Q: The target is the archaeal transcription elongation factor Spt5.

Its sequence is: MIFTVRTTVGREKTAIDSINVKVGGTSGPIKAVMSPAELKGYIFVEGDDEESIVEELRSVPHVKGLIRKPVDIEQLESFFTQKIEVVTFKEGDLVEVIGGPFKKEKAKVTRINDQKGEAKVELVDATVPIPITIKLDLLKKINN

The starting minibinder is: SYFYELKAKKDKDGERKVTIRAEYNDGSFEDIEVKLPKAEKLKPIDAYIKIFKPKESSKLYKLVQKIIDKFRKLLQ

Modelled complex:
């Protein structure tokens, strides 16, 4: 079972280190602890049950209390989820330039060079085709 | 017991690197580095995790391994 435990803000790692000293080994009710840096003043404690965790945490410095609602492991997974969106551009895509001298201009992709991380584009608002080679980092899709 | 320090951030030189470090009690460590495709925005990951019990009994240990395996697959 996993529970949220309140700590003194900024002492999350210190609290874990104190739990580590008190546990002293592989015996006892606590299986694991976690402090995600983006969540201040809280740690997560995995153990056998609520009562045994509360007793083990008694007198641990910087621990202020346990929240009695169990935490599902899926709720903790969100701290580690990378939405690694590989932005894939294709010929014919409509894009907006988000940096450089053509910032805010809209263009159509005419060629992709994945090895250089570049695209050739043509500005859509120009009366004459203006080919521009621009880094993929400077492009954003504007429709699907 | 195991200490895990999970950090995923953009390289300061503009390369898209993710480094995961597992640090062991003897001070040794194992790094997994992944180069990401360009135009990727990384969510910072920073967590301090201590595992006290055998691997099979801990959901947190299993989560750490799942995260490490996900990043290893990005090398392929």
């Amino acid at each position: 079972m996993i529970f949220t435990v309140r700590t003194t803000v900024g002492r999350e790692k210190t609290a874990i280190d104190s739990i580590n000293v008190k546990v002293g080994g592989t015996s006892g009710p606590i299986k694991a602890v976690m402090s995600p840096a983006e969540l201040k003043g809280y740690i997560f404690v995995e153990g056998d049950d609520e009562e045994s965790i509360v007793e083990e945490l008694r007198s641990v410095p910087h621990v202020k209390g346990l929240i009695r609602k169990p935490v599902d492991i899926e709720q903790l997974e969100s701290f580690f989820t990378q939405k690694i969106e590989v932005v894939t551009f294709k010929e014919g895509d409509l894009v907006e330039v988000i940096g450089g001298p053509f910032k805010k201009e809209k263009a159509k992709v005419t060629r992709i060079n994945d090895q250089k991380g570049e695209a050739k584009v043509e500005l859509v608002d120009a009366t004459v085709p203006i080919p521009i080679t621009i880094k993929l980092d400077l492009l954003k899709k504007i429709n699907n | 017991s195991y200490f895990y320090e999970l950090k995923a951030k953009k390289d300061k030189d503009g390369e898209r690197k993710v480094t995961i470090r597992a640090e062991y009690n003897d001070g040794s460590f194992e790094d997994i580095e992944v180069k990401l495709p360009k135009a990727e925005k990384l969510k910072p990951i920073d967590a301090y995790i201590k595992i006290f019990k055998p691997k099979e009994s801990s959901k947190l240990y299993k989560l750490v391994q799942k995260i490490i395996d996900k990043f290893r697959k990005l090398l392929q």

All structures and changes in binding discussed here are predictions, not measurements.

Is binding better after the binder substitutions A47H and K59R, or not?

A: Not; it is predicted to be worse. In the starting design, A47 on strand 4 rests against the target's F80, while K59 on helix 1 touches target I73 and hydrogen-bonds through its backbone to target E46. The variant cannot be placed reliably. A polar histidine may suit F80 poorly, but either substitution could be responsible.

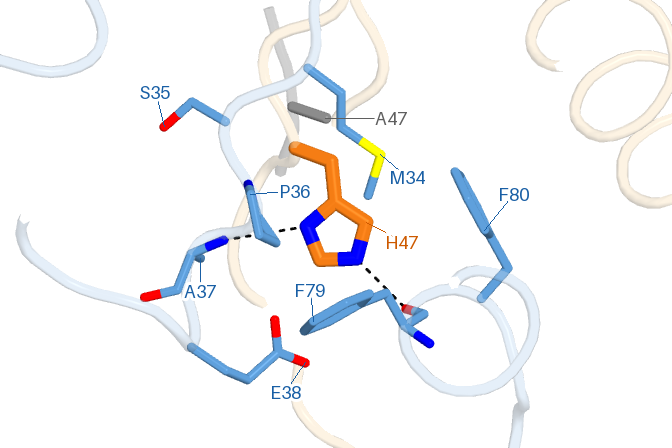
A47H near target M34, P36, F79 and F80, with the old side chain gray, the new one orange and target residues blue. Here and below, any dashes link polar atoms that lie close in one sampled model; the text goes by what most predictions agree on, which may be fewer bonds.

Q: True or false: with K50D and K59H, the binder no longer binds as well as the starting design.

A: True, it is predicted to bind less well. K50, on strand 4, packs against and hydrogen-bonds to the target's N20. The new contacts are uncertain, but an aspartate here might be repelled by target D17. That cannot be separated from the effect of replacing K59.

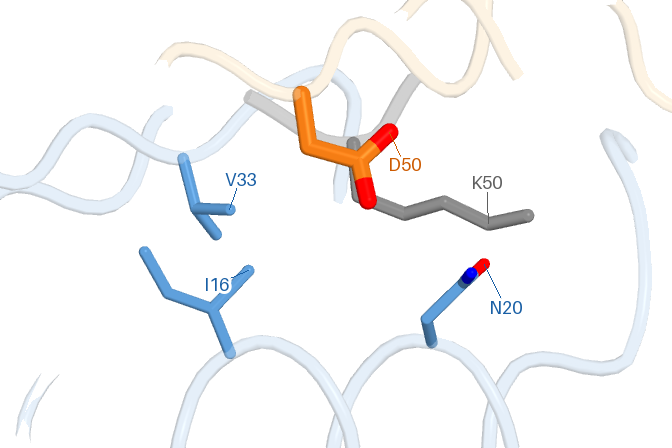
K50D beside target I16, N20 and V33.

Q: If we introduce L6K and L74I, should we expect the binder to improve?

A: No, expect a decline. L6 on strand 1 lies against the target's F80, and L74 on helix 1 against its I84. No trustworthy arrangement emerges for the variant, though trading a hydrophobic side chain for a charged one beside F80 is a plausible cost.

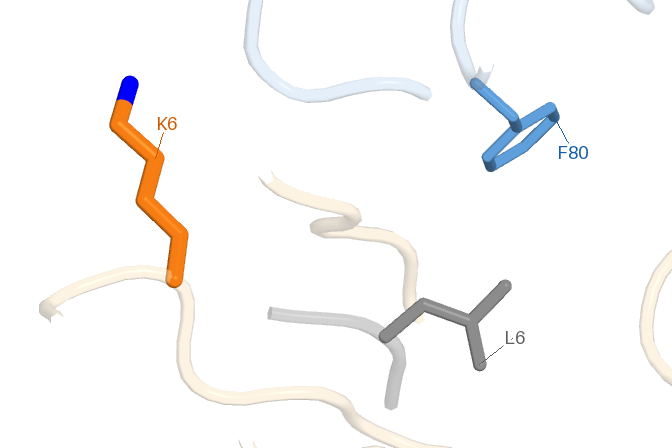
L6K beside target F80, with the variant superimposed on the earlier design's pose.

Q: Is binding better after K43A and K66Y?

A: No, the prediction is worse. The binder's loop residue K43 forms a salt bridge with target E38 and hydrogen bonds with target S78 and Q82; its helix residue K66 pairs with target E77. How the variant sits is unclear, but neither replacement has the positive charge that complements those glutamates.

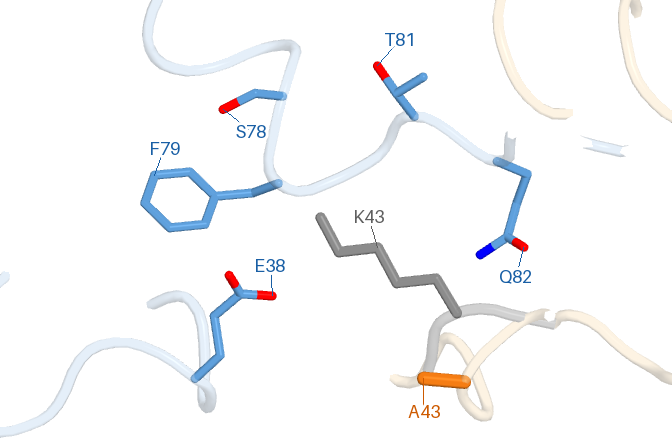
K43A near target E38, S78 and Q82, with the variant superimposed on the earlier design's pose.

Q: True or false: E5V with E40S weakens binding.

A: False; it is predicted to bind about as well, and the starting design stays. On strand 1, E5V removes a salt bridge to target K13. Loop position 40 goes from packing against target I84 to grazing residues around V87. Binder K43 also loses its polar contacts, but new packing may compensate: binder K41 meets target V87 and F89, and binder L60 meets target I2.

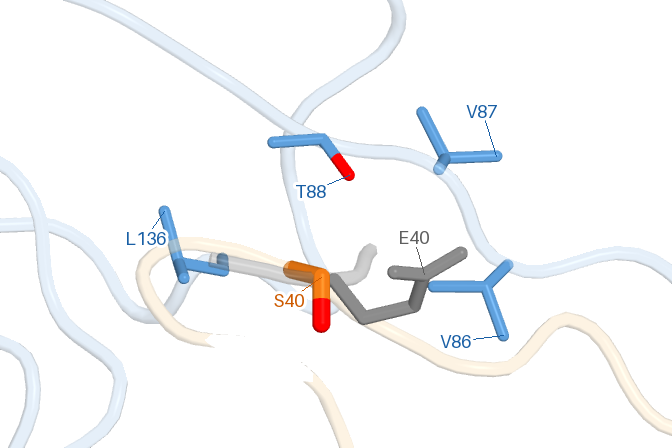
E40S near target V86, V87, T88 and L136, with the old binder superimposed on the new pose.

Q: Should we expect an improvement from L42F and K50R?

A: Yes, improvement is expected, and this variant becomes the current lead. R50 keeps the backbone bond to target V33 and the packing on N20, and adds packing on target I16 and a salt bridge to D17. The hydrogen bond to N20 now comes from binder S1. Loop position 42 only brushes target Q82 before and after, so the long arginine seems the likelier contributor, although it is not tested alone.

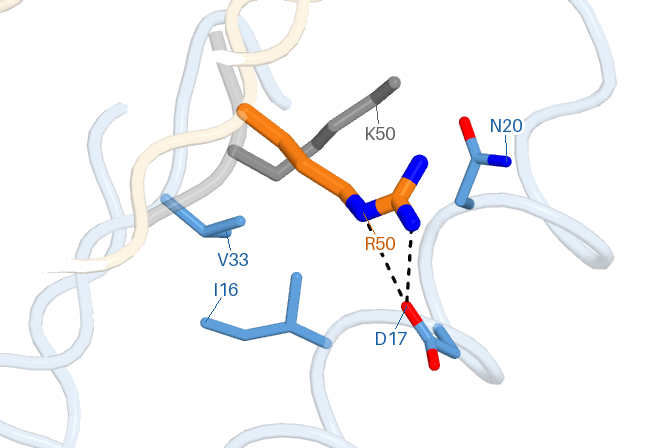
K50R among target I16, D17, N20 and V33.

Q: Is binding better after adding L6Y and S58N, or not?

A: Not; it is modelled as worse than the current lead. Y6 loses the leucine's contact with target F80. In the loop, N58 gives up the serine's hydrogen bond to target E46 and engages target K31 instead, while binder S57 loses its own bond to K31. Either change could account for the decline.

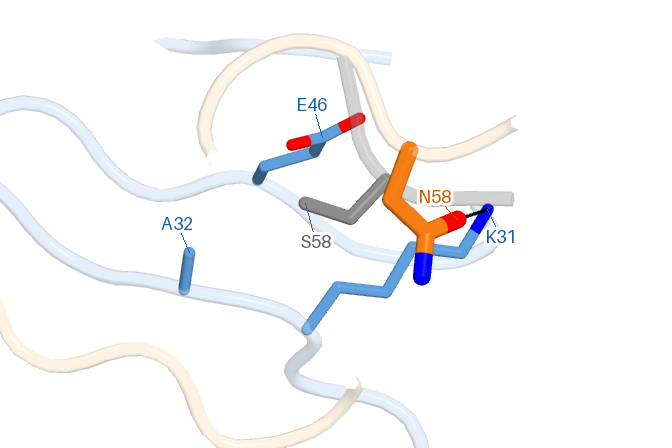
S58N beside target K31, A32 and E46.

Q: True or false: with D46E and F52K, the binder falls short of the current lead.

A: True, predicted binding is weaker. Strand position 46 keeps its backbone bond and packing with target A37. The loop residue F52, however, nestles among target I19, N20, V23, I30, K31, A32 and V33. Lysine retains only the K31 contacts and adds a hydrogen bond to the backbone of target G28. Vacating that largely hydrophobic pocket is the probable cost.

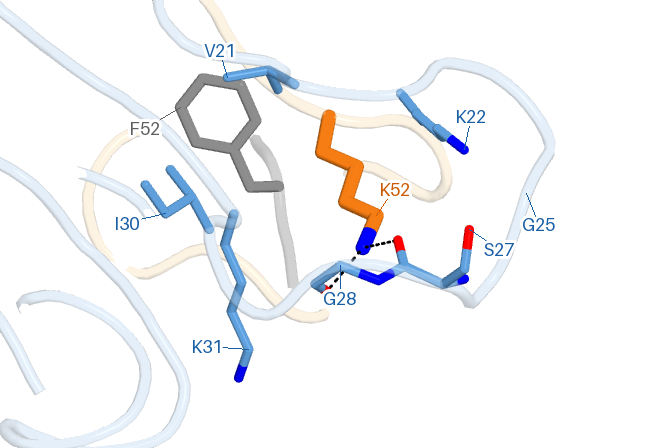
F52K near target G28, I30 and K31.

Q: If we introduce I51N and K66R, should the binder improve?

A: No, expect it to do worse. Strand position 51 hardly reaches target K31 and A32 in either form. R66 keeps the positive charge but loses the lysine's salt bridge to target E77. That loss may matter, or asparagine, a poorer strand former than isoleucine, may unsettle strand 4.

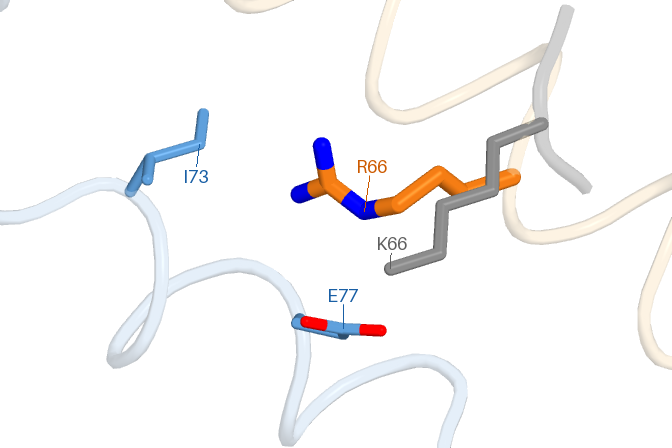
K66R near target I73 and E77, with the old binder superimposed on the new pose.

Q: Is binding better with L6Y and K41R?

A: No, it is predicted to be far worse. In the current lead, L6 touches target F80, while the loop residue K41 only skims target K83 and E85. Both variants containing L6Y decline, which casts suspicion on tyrosine, but without a dependable model of this complex, the size of the drop is unexplained.

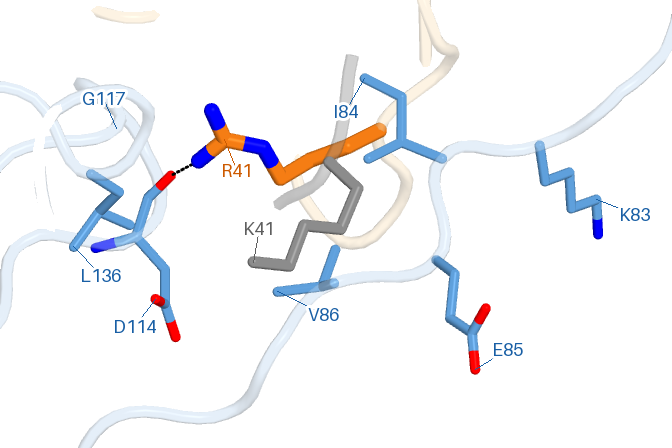
K41R near target K83, I84 and E85.

Q: True or false: A47M with K55D binds less well than the current lead.

A: False; it is predicted to bind far better and becomes the current lead. Where alanine reaches only target F80, M47 packs against M34, P36, F79 and F80. Binder Y48 gains packing on target D17, although R50 loses its salt bridge there. Loop position 55 makes no lasting target contact either way, so the likeliest explanation is that flexible methionine fills a hydrophobic hollow.

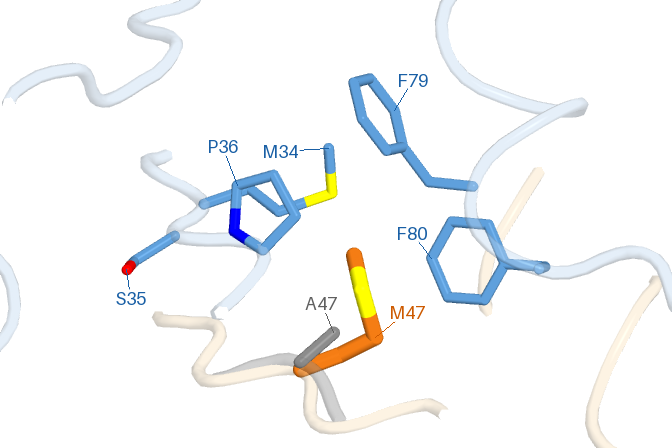
A47M among target M34, P36, F79 and F80.

Q: Should we expect A39N and Q65L to improve on that?

A: No, expect a decline. Loop position 39 goes from no stable contact to a faint one with target I84, and helix position 65 has none before or after. The contacts do not explain this result.

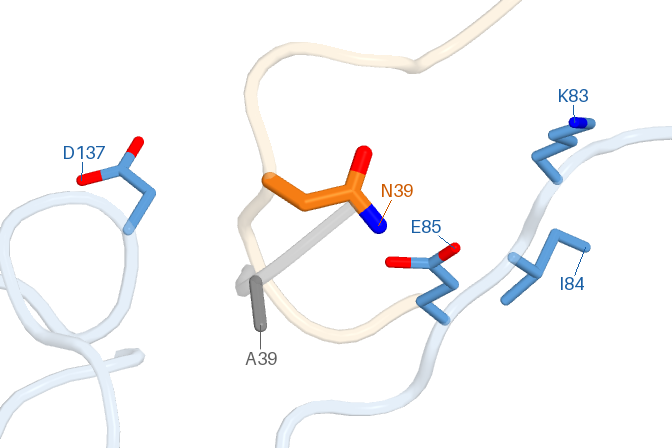
A39N near target K83, I84 and E85, with the old binder superimposed on the new pose.

Q: Is binding better after E5K and L60I, or not?

A: Not; it is computed to be far worse. E5K removes the salt bridge to target K13 and puts a like charge in its place. On helix 1, I60 gains packing on target I2, E46 and L76 but loses M34, and binder F52 loses touch with target A32. Charge reversal and altered shape may both contribute.

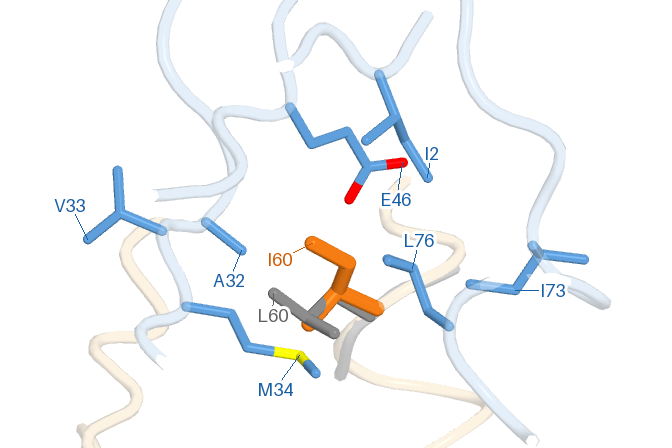
L60I among target I2, A32, M34, E46 and L76.

Q: True or false: with I49V and L60Y, the binder no longer matches the current lead.

A: True, and the predicted loss is large. On strand 4, the shorter V49 keeps target M34 but no longer reaches F80. Y60 retains the leucine's contacts and adds packing on target I2, E46, I73 and L76, while binder L63 loses L76. The bulky ring may crowd its neighbours; extra contacts need not mean a better fit.

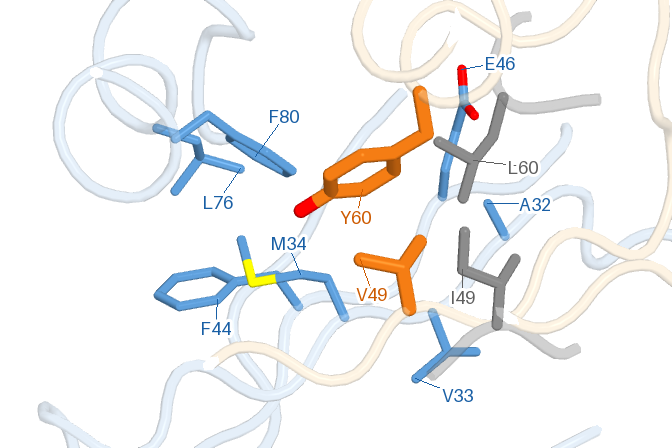
L60Y and I49V near target A32, M34, E46, L76 and F80.

Q: If we introduce M47L and R50M, should we expect a gain?

A: No, expect no meaningful change, so the current lead stays. L47 still covers target P36, F79 and F80, though not M34. M50 keeps the packing on target I16 and N20 and the backbone bond to V33. This suggests that position 47 accepts another sizeable hydrophobic residue, and that reach may matter more than charge at position 50.

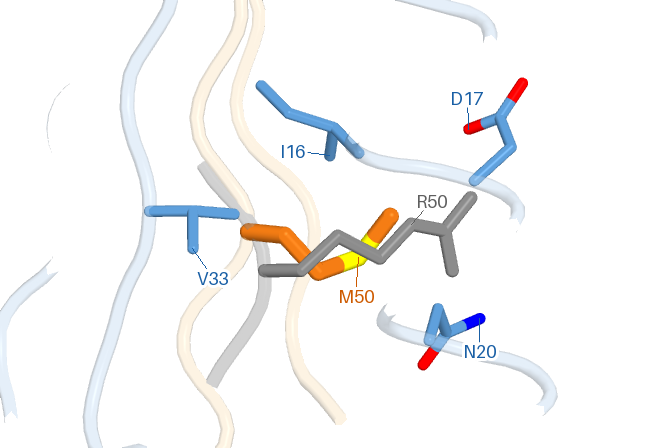
R50M beside target I16, D17, N20 and V33.

Q: Is binding better after A39N and P44I?

A: No, it is predicted to be worse. Neither loop position holds the target in the current lead, and I44 merely grazes target F80. Nearby, binder K43 loses its hydrogen bonds to target S78 and Q82, and binder I45 shifts from target F80 to E38 and F79. Proline's rigidity may keep these neighbours in position.

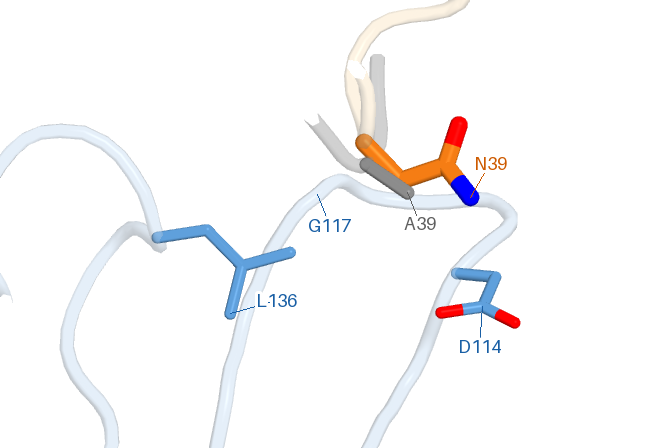
A39N near target D114, G117 and L136, with the old binder superimposed on the new pose.

Q: True or false: pairing P44I with L60I weakens binding.

A: True, according to the prediction. I60 again trades target M34 for I2, E46 and L76, and I44 scarcely reaches target F80. Binder I45 loses F80, while K43 loses its bond to target S78 and rearranges against Q82. Both sites are disturbed, so neither can take sole blame.

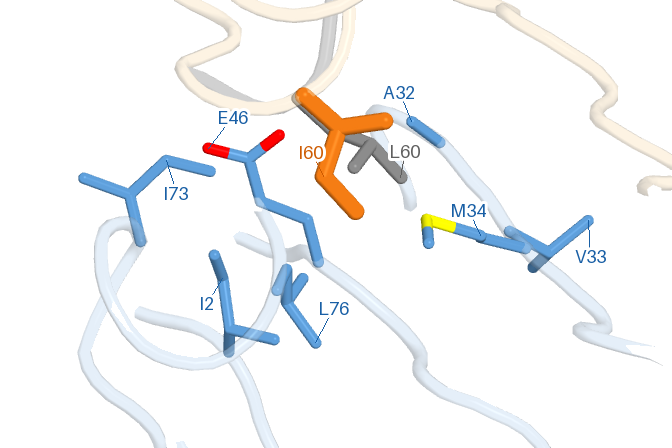
L60I beside target I2, A32, M34, E46 and L76.

Q: Should we expect the binder to improve with P44I and V64I?

A: No, a decline is expected. I44 makes no stable target contact, and helix position 64 gains only a glancing one with target F80. Binder K43 again loses its bonds to target S78 and Q82, and binder E5 its salt bridge to target K13. Every P44I variant declines and disturbs K43, which supports a structural role for proline without isolating it.

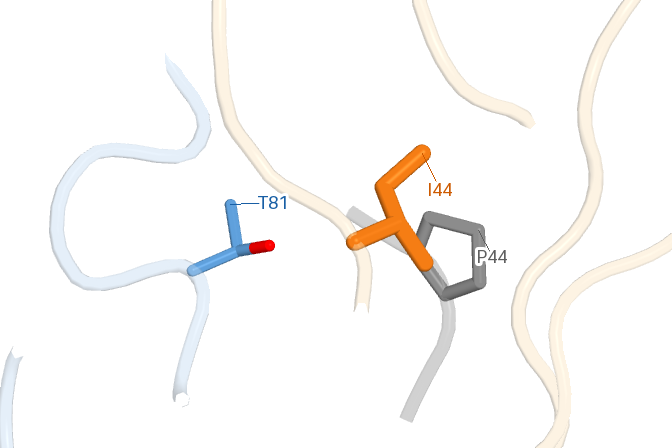
P44I near target T81.

Q: Which design comes out best overall?

A: The one carrying L42F, A47M, K50R and K55D. It is predicted to bind far better than the starting design, and its interface is modelled with confidence.

Its sequence is: SYFYELKAKKDKDGERKVTIRAEYNDGSFEDIEVKLPKAEKFKPIDMYIRIFKPDESSKLYKLVQKIIDKFRKLLQ

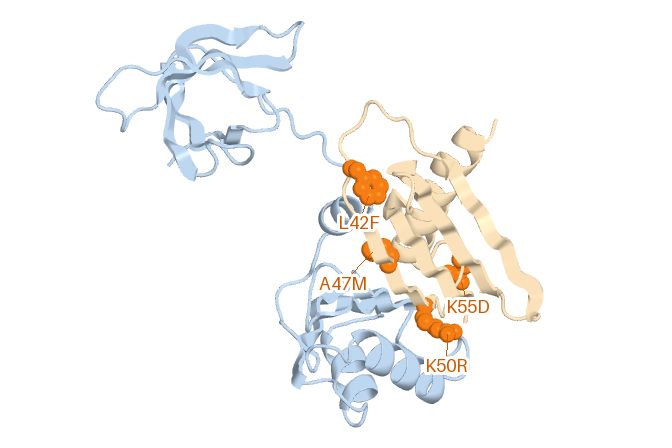
The whole final complex, with the target pale blue, the binder pale orange and side chains that differ from the start as orange spheres.

Q: What does this target want from a binder?

A: The predictions favor a strand and adjoining loop that pair, backbone to backbone, with target A37, S35, V33 and K31, through binder positions 46, 48, 50, 52 and 53. Along it, they favor methionine or leucine at 47 against target P36, F79 and F80, a long side chain such as arginine or methionine at 50 against target I16 and N20, and phenylalanine at 52 in the pocket by target I19 and V23.

The best design also surrounds target F80 with the binder's hydrophobic L6, I45, I49, L63 and I67, and sets L60 against target A32 and M34. Binder Y48 hydrogen-bonds to target D17, while binder E5, K43 and K66 complement the charges of target K13, E38 and E77, respectively.

The predictions argue against lysine at binder positions 5, 6 or 52, tyrosine at 6, histidine at 47, aspartate at 50, isoleucine or tyrosine at 60, and isoleucine in place of P44. Because the substitutions all come in pairs, each single-position preference remains an inference.